Changing a nanobody against an Imm33 domain protein

The target was an immunity protein Imm33 domain-containing protein from Pseudomonadota: MLNPKIFSLPEEELPVKDVPQGYAIVSDQVAKEGMPIRFLYREEPDAAFPPDSGWRMFSGFEDDDYADNADNFHFYSLQRMANYQPAIAKLLHSPTGSVFEQDLHQPDFVAVSDWEIPQE

The starting binder was this nanobody: EVQLQESGGGLVQAGGSLRLSCAASGRSSISGVVGWFRQAPGKEREFVAEIRSLFSRTYYADSVKGRFTISRDNAKNTVYLQMNSLKPEDTAVYYCAAYNPEQEEYAYWGQGTQVTVSS

A model of the two together, with the target as the first chain:
């Protein structure tokens, strides 16, 4: 269940609390257009931003040109994203290298083993 | 607003292969999320395969995994379903469909193409 109103609440008012600290890079299709997260992975954090958790979150509809344009992505706290879409909350405890996806017909996320996190 | 047309259906012997095509026309492209579905006589329409824009991620119904492959050719604005090792149970009308994220459903459907697998 999605809660787009979560983006206008103060952090202390967010109901889901059991969430790791840090920030994710999130596609504007998710955070601005209100689509669900359907693909997420955790890579090495960007050393230039110590709060970066390494999580990257996508709607699944981003084509290559969209995904290669950094202007389409912004940082959001993991707490905020877990309150936006509670189904990801437990996944956020997963280690670097984790990859998860959700198909359009099932609410559950599954681990991905046939795709490699981009090195760049 | 999206117009989809399937082709490539026909009669084939068990163990054979067919490749279905789904061409998009009009104002939209086939670059989004596209799926294949099938409906046998007296049965409900069922999911077969799906391809997404992001990283060209693909998903398959268990009944076709390892035998069917969905792919996309953006230059031709076409999605394909390669069907190998066909079984009589694969006999159905096959439909391609495009997902509408605003409606959260497959909203655009082709007319279907008949696949008949003889024993």
């Amino acid at each position: 269940m999605l809660n787009p109103k979560i983006f206008s609440l103060p952090e202390e008012e967010l109901p889901v609390k059991d969430v790791p600290q840090g920030y994710a890079i999130v596609s504007d299709q998710v955070a601005k257009e209100g689509m669900p997260i359907r693909f997420l992975y955790r890579e090495e954090p960007d050393a230039a931003f110590p709060p970066d958790s390494g999580w990257r979150m996508f709607s699944g509809f981003e084509d290559d040109d969209y995904a290669d344009n950094a202007d389409n992505f912004h940082f959001y706290s993991l707490q905020r994203m877990a309150n936006y879409q509670p189904a990801i909350a437990k996944l956020l405890h997963s280690p670097t290298g984790s990859v998860f996806e959700q198909d359009l017909h099932q609410p559950d996320f599954v681990a991905v083993s046939d795709w490699e996190i981009p090195q760049e | 607003e999206v117009q989809l047309q399937e082709s490539g259906g026909g009669l084939v012997q068990a163990g054979g292969s067919l490749r279905l095509s789904c061409a998009a026309s009009g104002r939209s492209s086939i670059s989004g999320v596209v799926g294949w579905f099938r409906q046998a006589p007296g049965k409900e329409r069922e999911f077969v395969a799906e391809i997404r824009s992001l990283f060209s991620r693909t998903y398959y119904a268990d009944s076709v995994k390892g035998r069917f492959t969905i792919s996309r050719d953006n230059a031709k604005n076409t999605v394909y379903l390669q069907m190998n090792s066909l079984k009589p149970e694969d006999t159905a009308v096959y439909y391609c469909a495009a997902y509408n994220p605003e409606q959260e459903e497959y909203a655009y459907w082709g007319q279907g193409t008949q696949v008949t697998v003889s024993s």

Numbering is sequential along each chain rather than by an antibody scheme, and residues are the binder's unless labelled as the target's. The site combined hydrophobic target residues (M35, F39, F58, F61, L104, W115) with acidic ones (D63, E101, D103, D114). CDR2 supplied most of the starting contacts, joined by CDR1, CDR3 and framework F47. All structures and binding effects here were computed, and none were measured. Each candidate was built on and compared with the baseline, the best design up to that point.

1. N100T, in CDR3, was predicted to leave binding about the same and was not kept. Neither asparagine nor threonine held a steady contact with the target, which probably explains why exchanging these small polar residues mattered little.

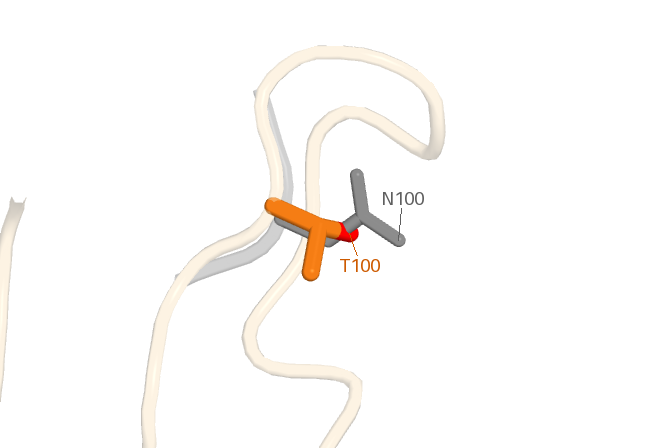
N100T has no target residue near enough to draw; close-ups show old side chains in gray, new ones in orange and target residues in blue. Only one of the repeated predictions is pictured each time, with dashes for its possible hydrogen bonds; a bond that most other predictions lack is treated as absent in the text.

2. F55I, in CDR2, was predicted to impair binding severely. Phenylalanine had packed against target F39 and W115, whereas the isoleucine variant could not be placed reliably on the target. Isoleucine is also hydrophobic, so this aromatic patch seemed to need more, perhaps the reach and flat face of a ring.

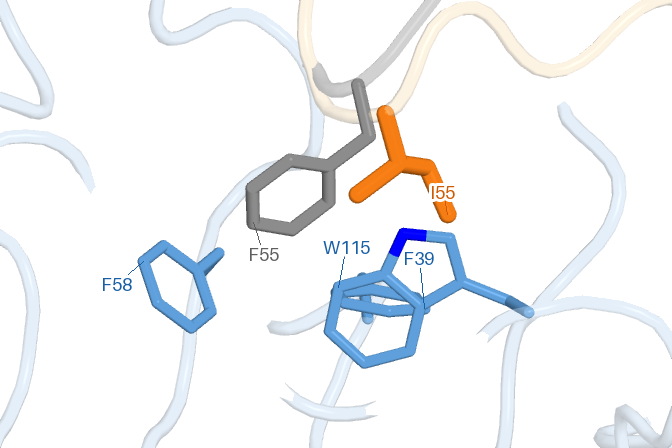
F55I is shown with target F39, F58 and W115.

3. With R57K in CDR2, the candidate was expected to be a weaker binder. Lysine preserved the salt bridges to target E101 and D114 but lost arginine's packing on target F39, and L54 lost a backbone hydrogen bond to target G60. Charge alone appeared insufficient, possibly because arginine's flat guanidinium group also suits an aromatic neighbour.

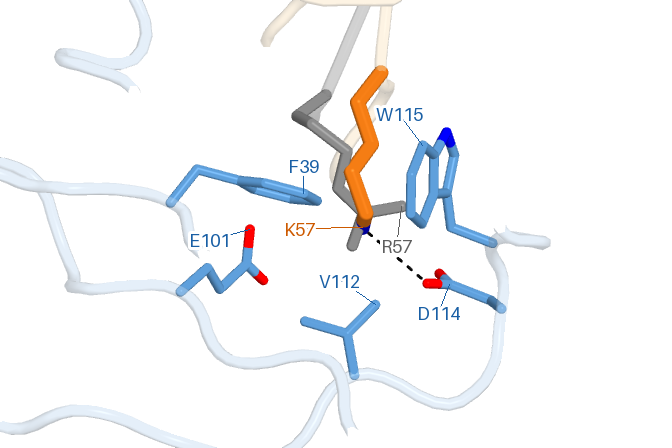
R57K is shown with target F39, E101 and D114.

4. Combining F55D in CDR2 with Y99W in CDR3 was predicted to diminish binding sharply. No dependable complex emerged. Aspartate put a charge where phenylalanine had met target F39 and W115, a plausible cause, but the effect of enlarging Y99, which had lain against target F61 and L104, could not be separated.

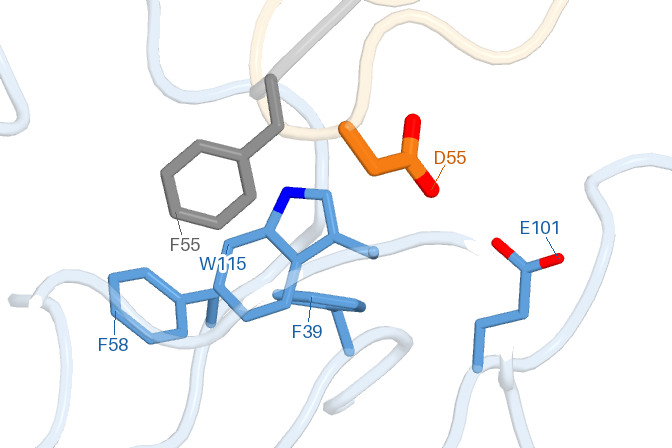
F55D is shown with target F39, F58, E101 and W115.

5. The CDR2 pair F55M and R57N gave what was expected to be a much weaker binder. Its position on the target was uncertain. The changes removed both the ring beside target W115 and the charge that paired with target E101 and D114, and either loss could have contributed.

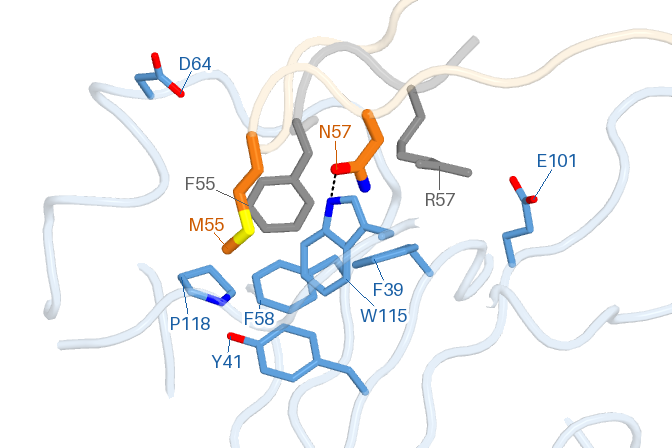
F55M and R57N are shown with target F39, F58, E101 and W115.

6. S31T and V33A in CDR1, together with Y99F in CDR3, were predicted to improve binding, and this candidate became the baseline. Position 31 still had no steady contact. The smaller A33 kept touching target F61, and F99 retained target F61 and L104 without tyrosine's hydroxyl. R52 shifted its packing from target L104 to F61. A better fit around that ring was possible, but no single change could be credited.

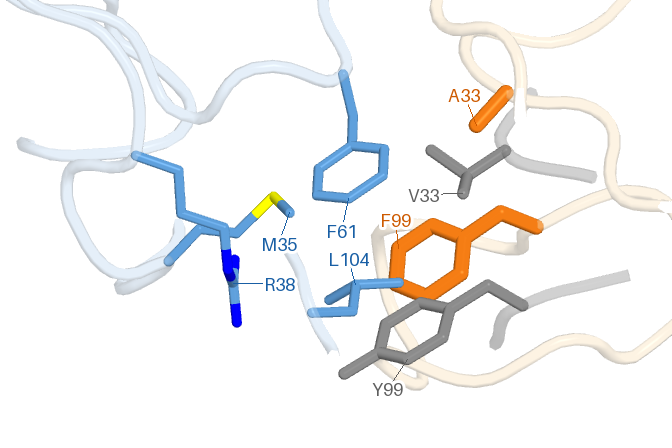
V33A and Y99F are shown with target M35, R38, F61 and L104.

7. S53K and F55G in CDR2, with Q103L in CDR3, were predicted to impair binding greatly. The model found no reliable docking arrangement. S53 had touched target D63, while Q103 had no steady partner. Glycine stripped away a ring that in this baseline contacted target F39, Y41, F58 and W115, making it the likeliest, though unproven, cause.

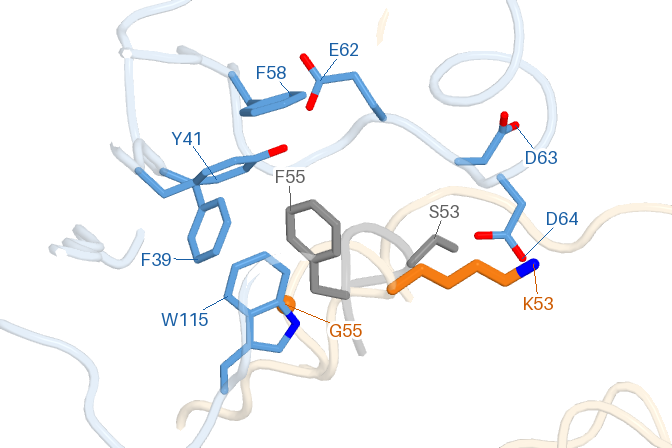
S53K and F55G are shown with target F39, Y41, F58, D63 and W115.

8. R52V, in CDR2, was predicted to diminish binding. Arginine had packed on target G60 and F61 and hydrogen-bonded to the backbone of target Q102. Valine, short and nonpolar, merely grazed target G60 and L104. E50 gained a hydrogen bond to the target L104 backbone but also sat near the like-charged target D103. Arginine's length and polar tip both seemed useful.

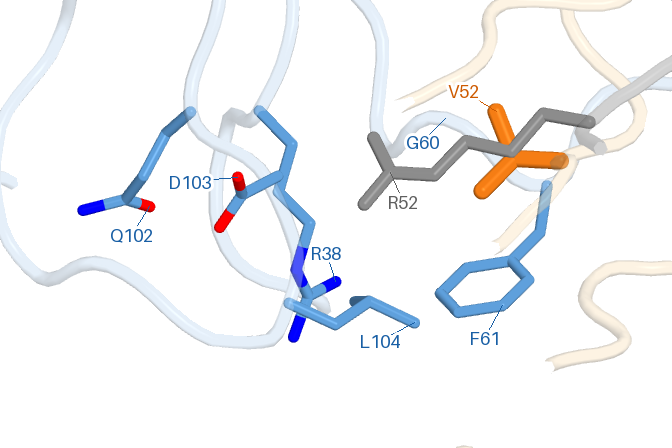
R52V is shown with target G60, F61, Q102 and L104.

9. A weaker binder was expected from L54I and Y59H, both in CDR2. Isoleucine kept target F58 and G60 but lost F39. Histidine retained the hydrogen bond to target E101 but not the packing on target E101 and D103. Although R52 gained a salt bridge to target E101, both it and A33 left target F61. Poorer packing may have outweighed the polar gains.

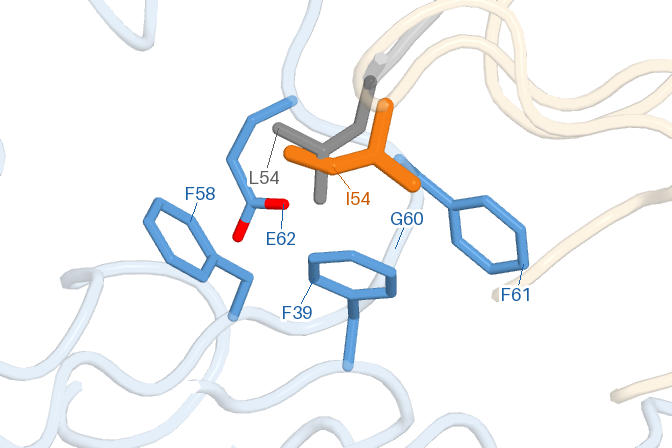
L54I is shown with target F39, F58, G60 and E62.

10. Y59F, in CDR2, was predicted to boost binding and was carried into the baseline. Phenylalanine gave up the hydrogen bond to target E101 while still packing on target E101 and D103. The ring therefore seemed more valuable than the hydroxyl, whose bond may not have repaid the cost of shedding water.

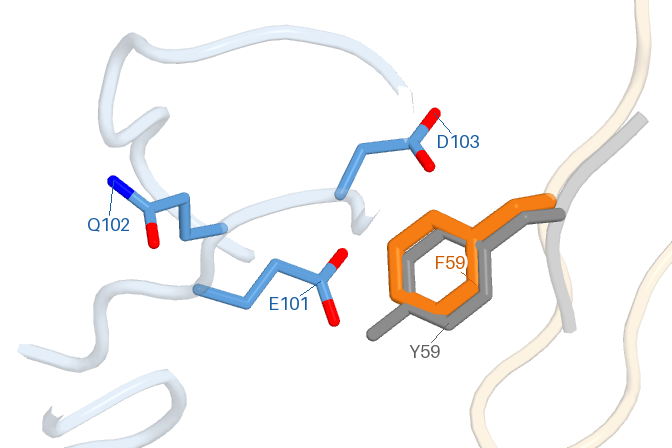
Y59F is shown with target E101, Q102 and D103.

11. Together, R52S in CDR2 and P101M in CDR3 were predicted to impair binding. Serine lost the contact with target F61 and the hydrogen bond to target Q102, only brushing target R38 and G60. Methionine lay against target F61, whereas proline had touched target M35, and E50 gained a salt bridge to target R38. The result echoed R52V, although the second change prevented firm attribution.

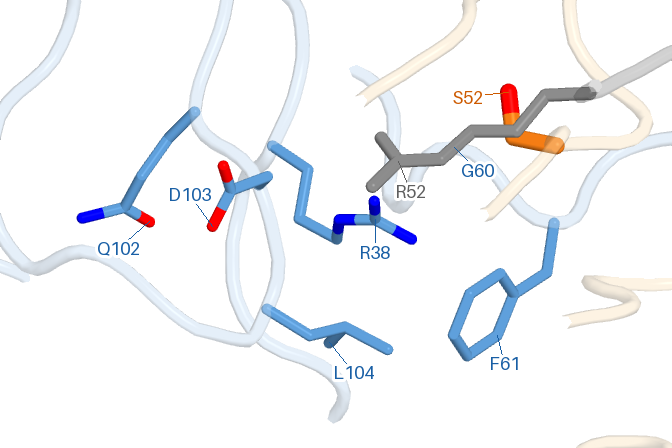
R52S is shown with target R38, G60, F61 and Q102.

12. The candidate carrying F99W and Q103D, both in CDR3, was expected to be a stronger binder and became the baseline. Tryptophan presented a larger ring to the same target residues, F61 and L104, while position 103 still lacked a steady contact. Nearby, E50 gained packing on target L104 and S53 on target F61. Fuller coverage of this patch may have helped, though neither change was tried alone. Tolerance of W99 here also pointed to F55D as the problem in candidate 4.

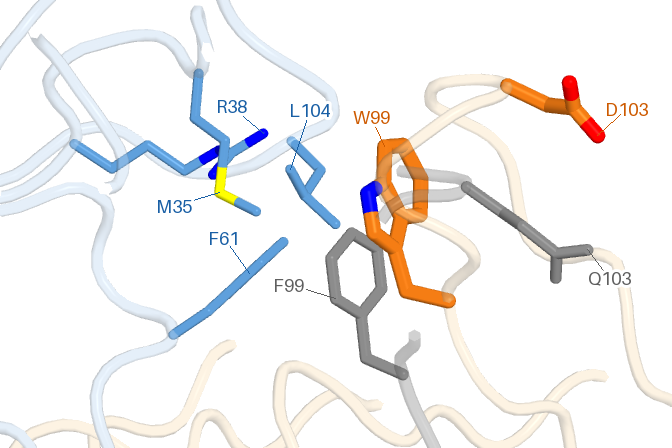
F99W and Q103D are shown with target M35, R38, F61 and L104.

13. For L54S with R57Y, both in CDR2, binding was predicted to diminish drastically. The complex could not be modelled with confidence. Serine lacked the hydrophobic bulk that leucine had set against target F39 and F58, and tyrosine could not replace arginine's salt bridges.

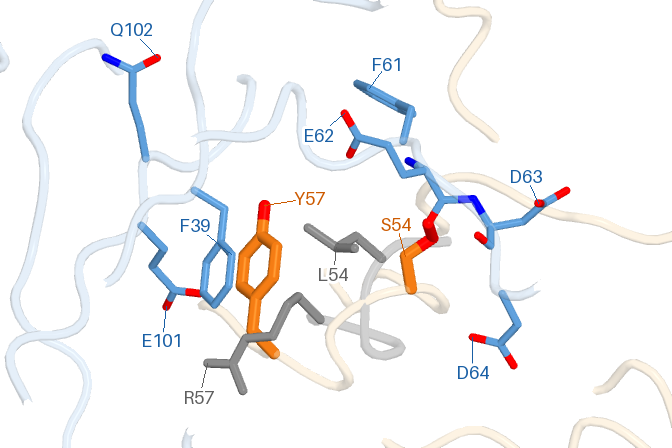
L54S and R57Y are shown with target F39, F61, E62 and E101.

14. R57V and F59K, in CDR2, produced what was expected to be a far weaker binder. Again no trustworthy binding geometry was found. Placing a positive charge at 59, near the acidic target E101 and D103, apparently could not compensate for losing both the arginine and the ring.

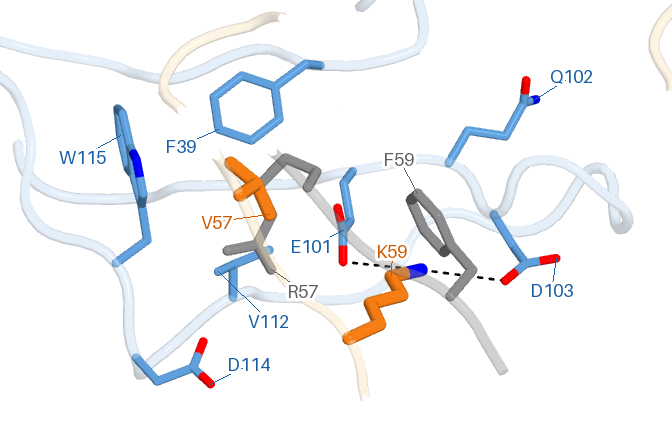
R57V and F59K are shown with target F39, E101, D103 and D114.

15. L54P in CDR2 and Y106P in CDR3 were predicted to impair binding heavily. P54 touched target F58, G60, E62 and A67 but lost target F39 and the backbone hydrogen bonds to target G60 and E62. Proline has no amide hydrogen to donate and restricts the backbone, which may explain that loss. Y106P removed only a faint contact with target L104, but could also have distorted its loop.

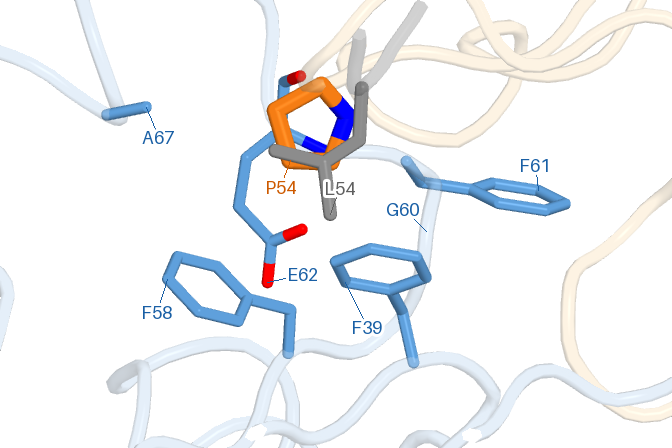
L54P is shown with target F39, F58, G60, E62 and A67.

16. A33T in CDR1 with E104D in CDR3 was predicted to diminish binding greatly. Threonine still touched target F61, and aspartate kept glutamate's salt bridge to target R38. However, W99 lost target L104 and P101 lost target M35. The bulkier threonine or shorter acid may have shifted CDR3, but the contacts did not fully explain so large an effect.

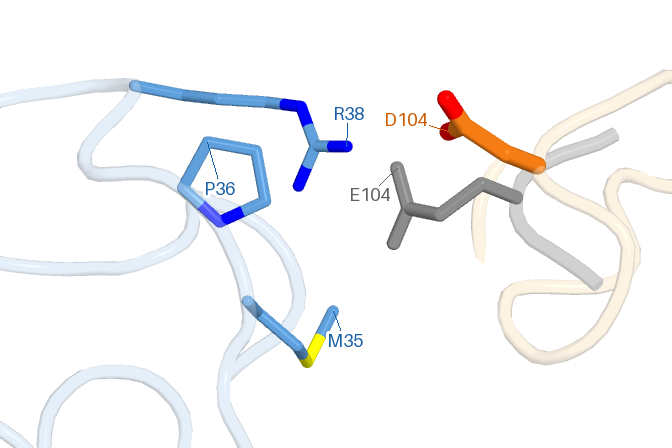
E104D is shown with target M35, P36 and R38.

17. F55M in CDR2 and Y106A in CDR3 were expected to yield a much weaker binder. Methionine still reached target F39 and W115, though a flexible chain may pack less well than a ring. Alanine lost tyrosine's slight touch on target L104, and W99 lost that contact too. Y106 may have supported CDR3, but its role was not isolated.

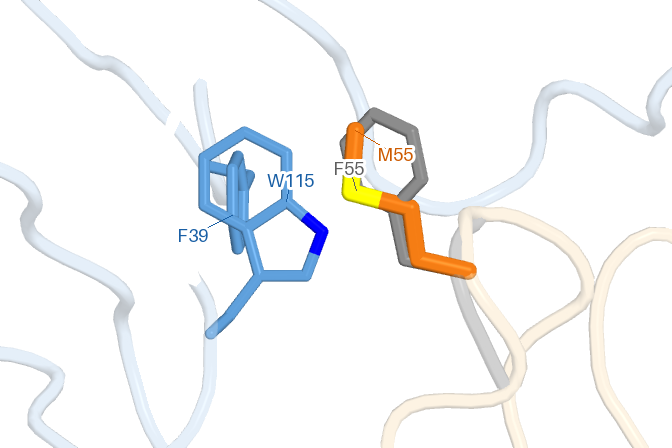
F55M is shown with target F39 and W115.

Candidate 12 was the best design overall. It differed from the start by S31T, V33A, Y59F, Y99W and Q103D, had a confidently modelled interface, and was expected to be a much stronger binder.

Its sequence was: EVQLQESGGGLVQAGGSLRLSCAASGRSSITGAVGWFRQAPGKEREFVAEIRSLFSRTFYADSVKGRFTISRDNAKNTVYLQMNSLKPEDTAVYYCAAWNPEDEEYAYWGQGTQVTVSS

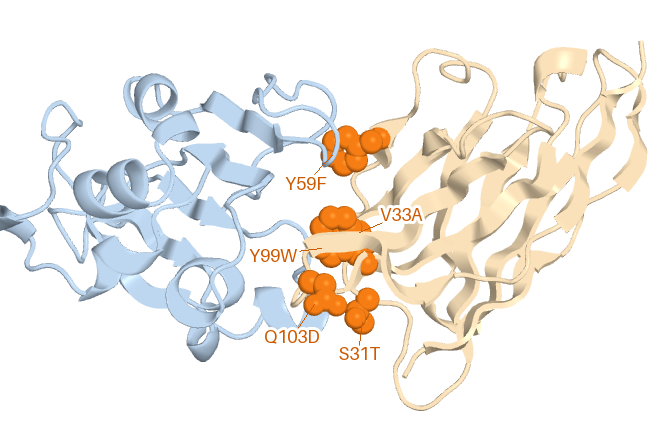
The final complex is shown with the target in pale blue, the binder in pale orange and side chains that differ from the start as orange spheres.

For this target, the predictions favored an interface carried by CDR2. That meant a long hydrogen-bond donor, R52, reaching the target Q102 backbone, and L54 packing on target F39 and F58 while its backbone bonded to target G60 and E62. It also meant an aromatic F55 against target F39 and W115, arginine at 57 for target E101 and D114, and a ring without a hydroxyl at 59. Around target F61 and L104, the favored combination was a small A33 and a large aromatic W99, with P101 on target M35 and E104 paired with target R38.

The predictions argued against losing the ring at 55, shortening R52 or replacing R57, even with lysine. Changes to L54 and Y106, and the A33T and E104D pair, also fared poorly, although these were tried only in combinations.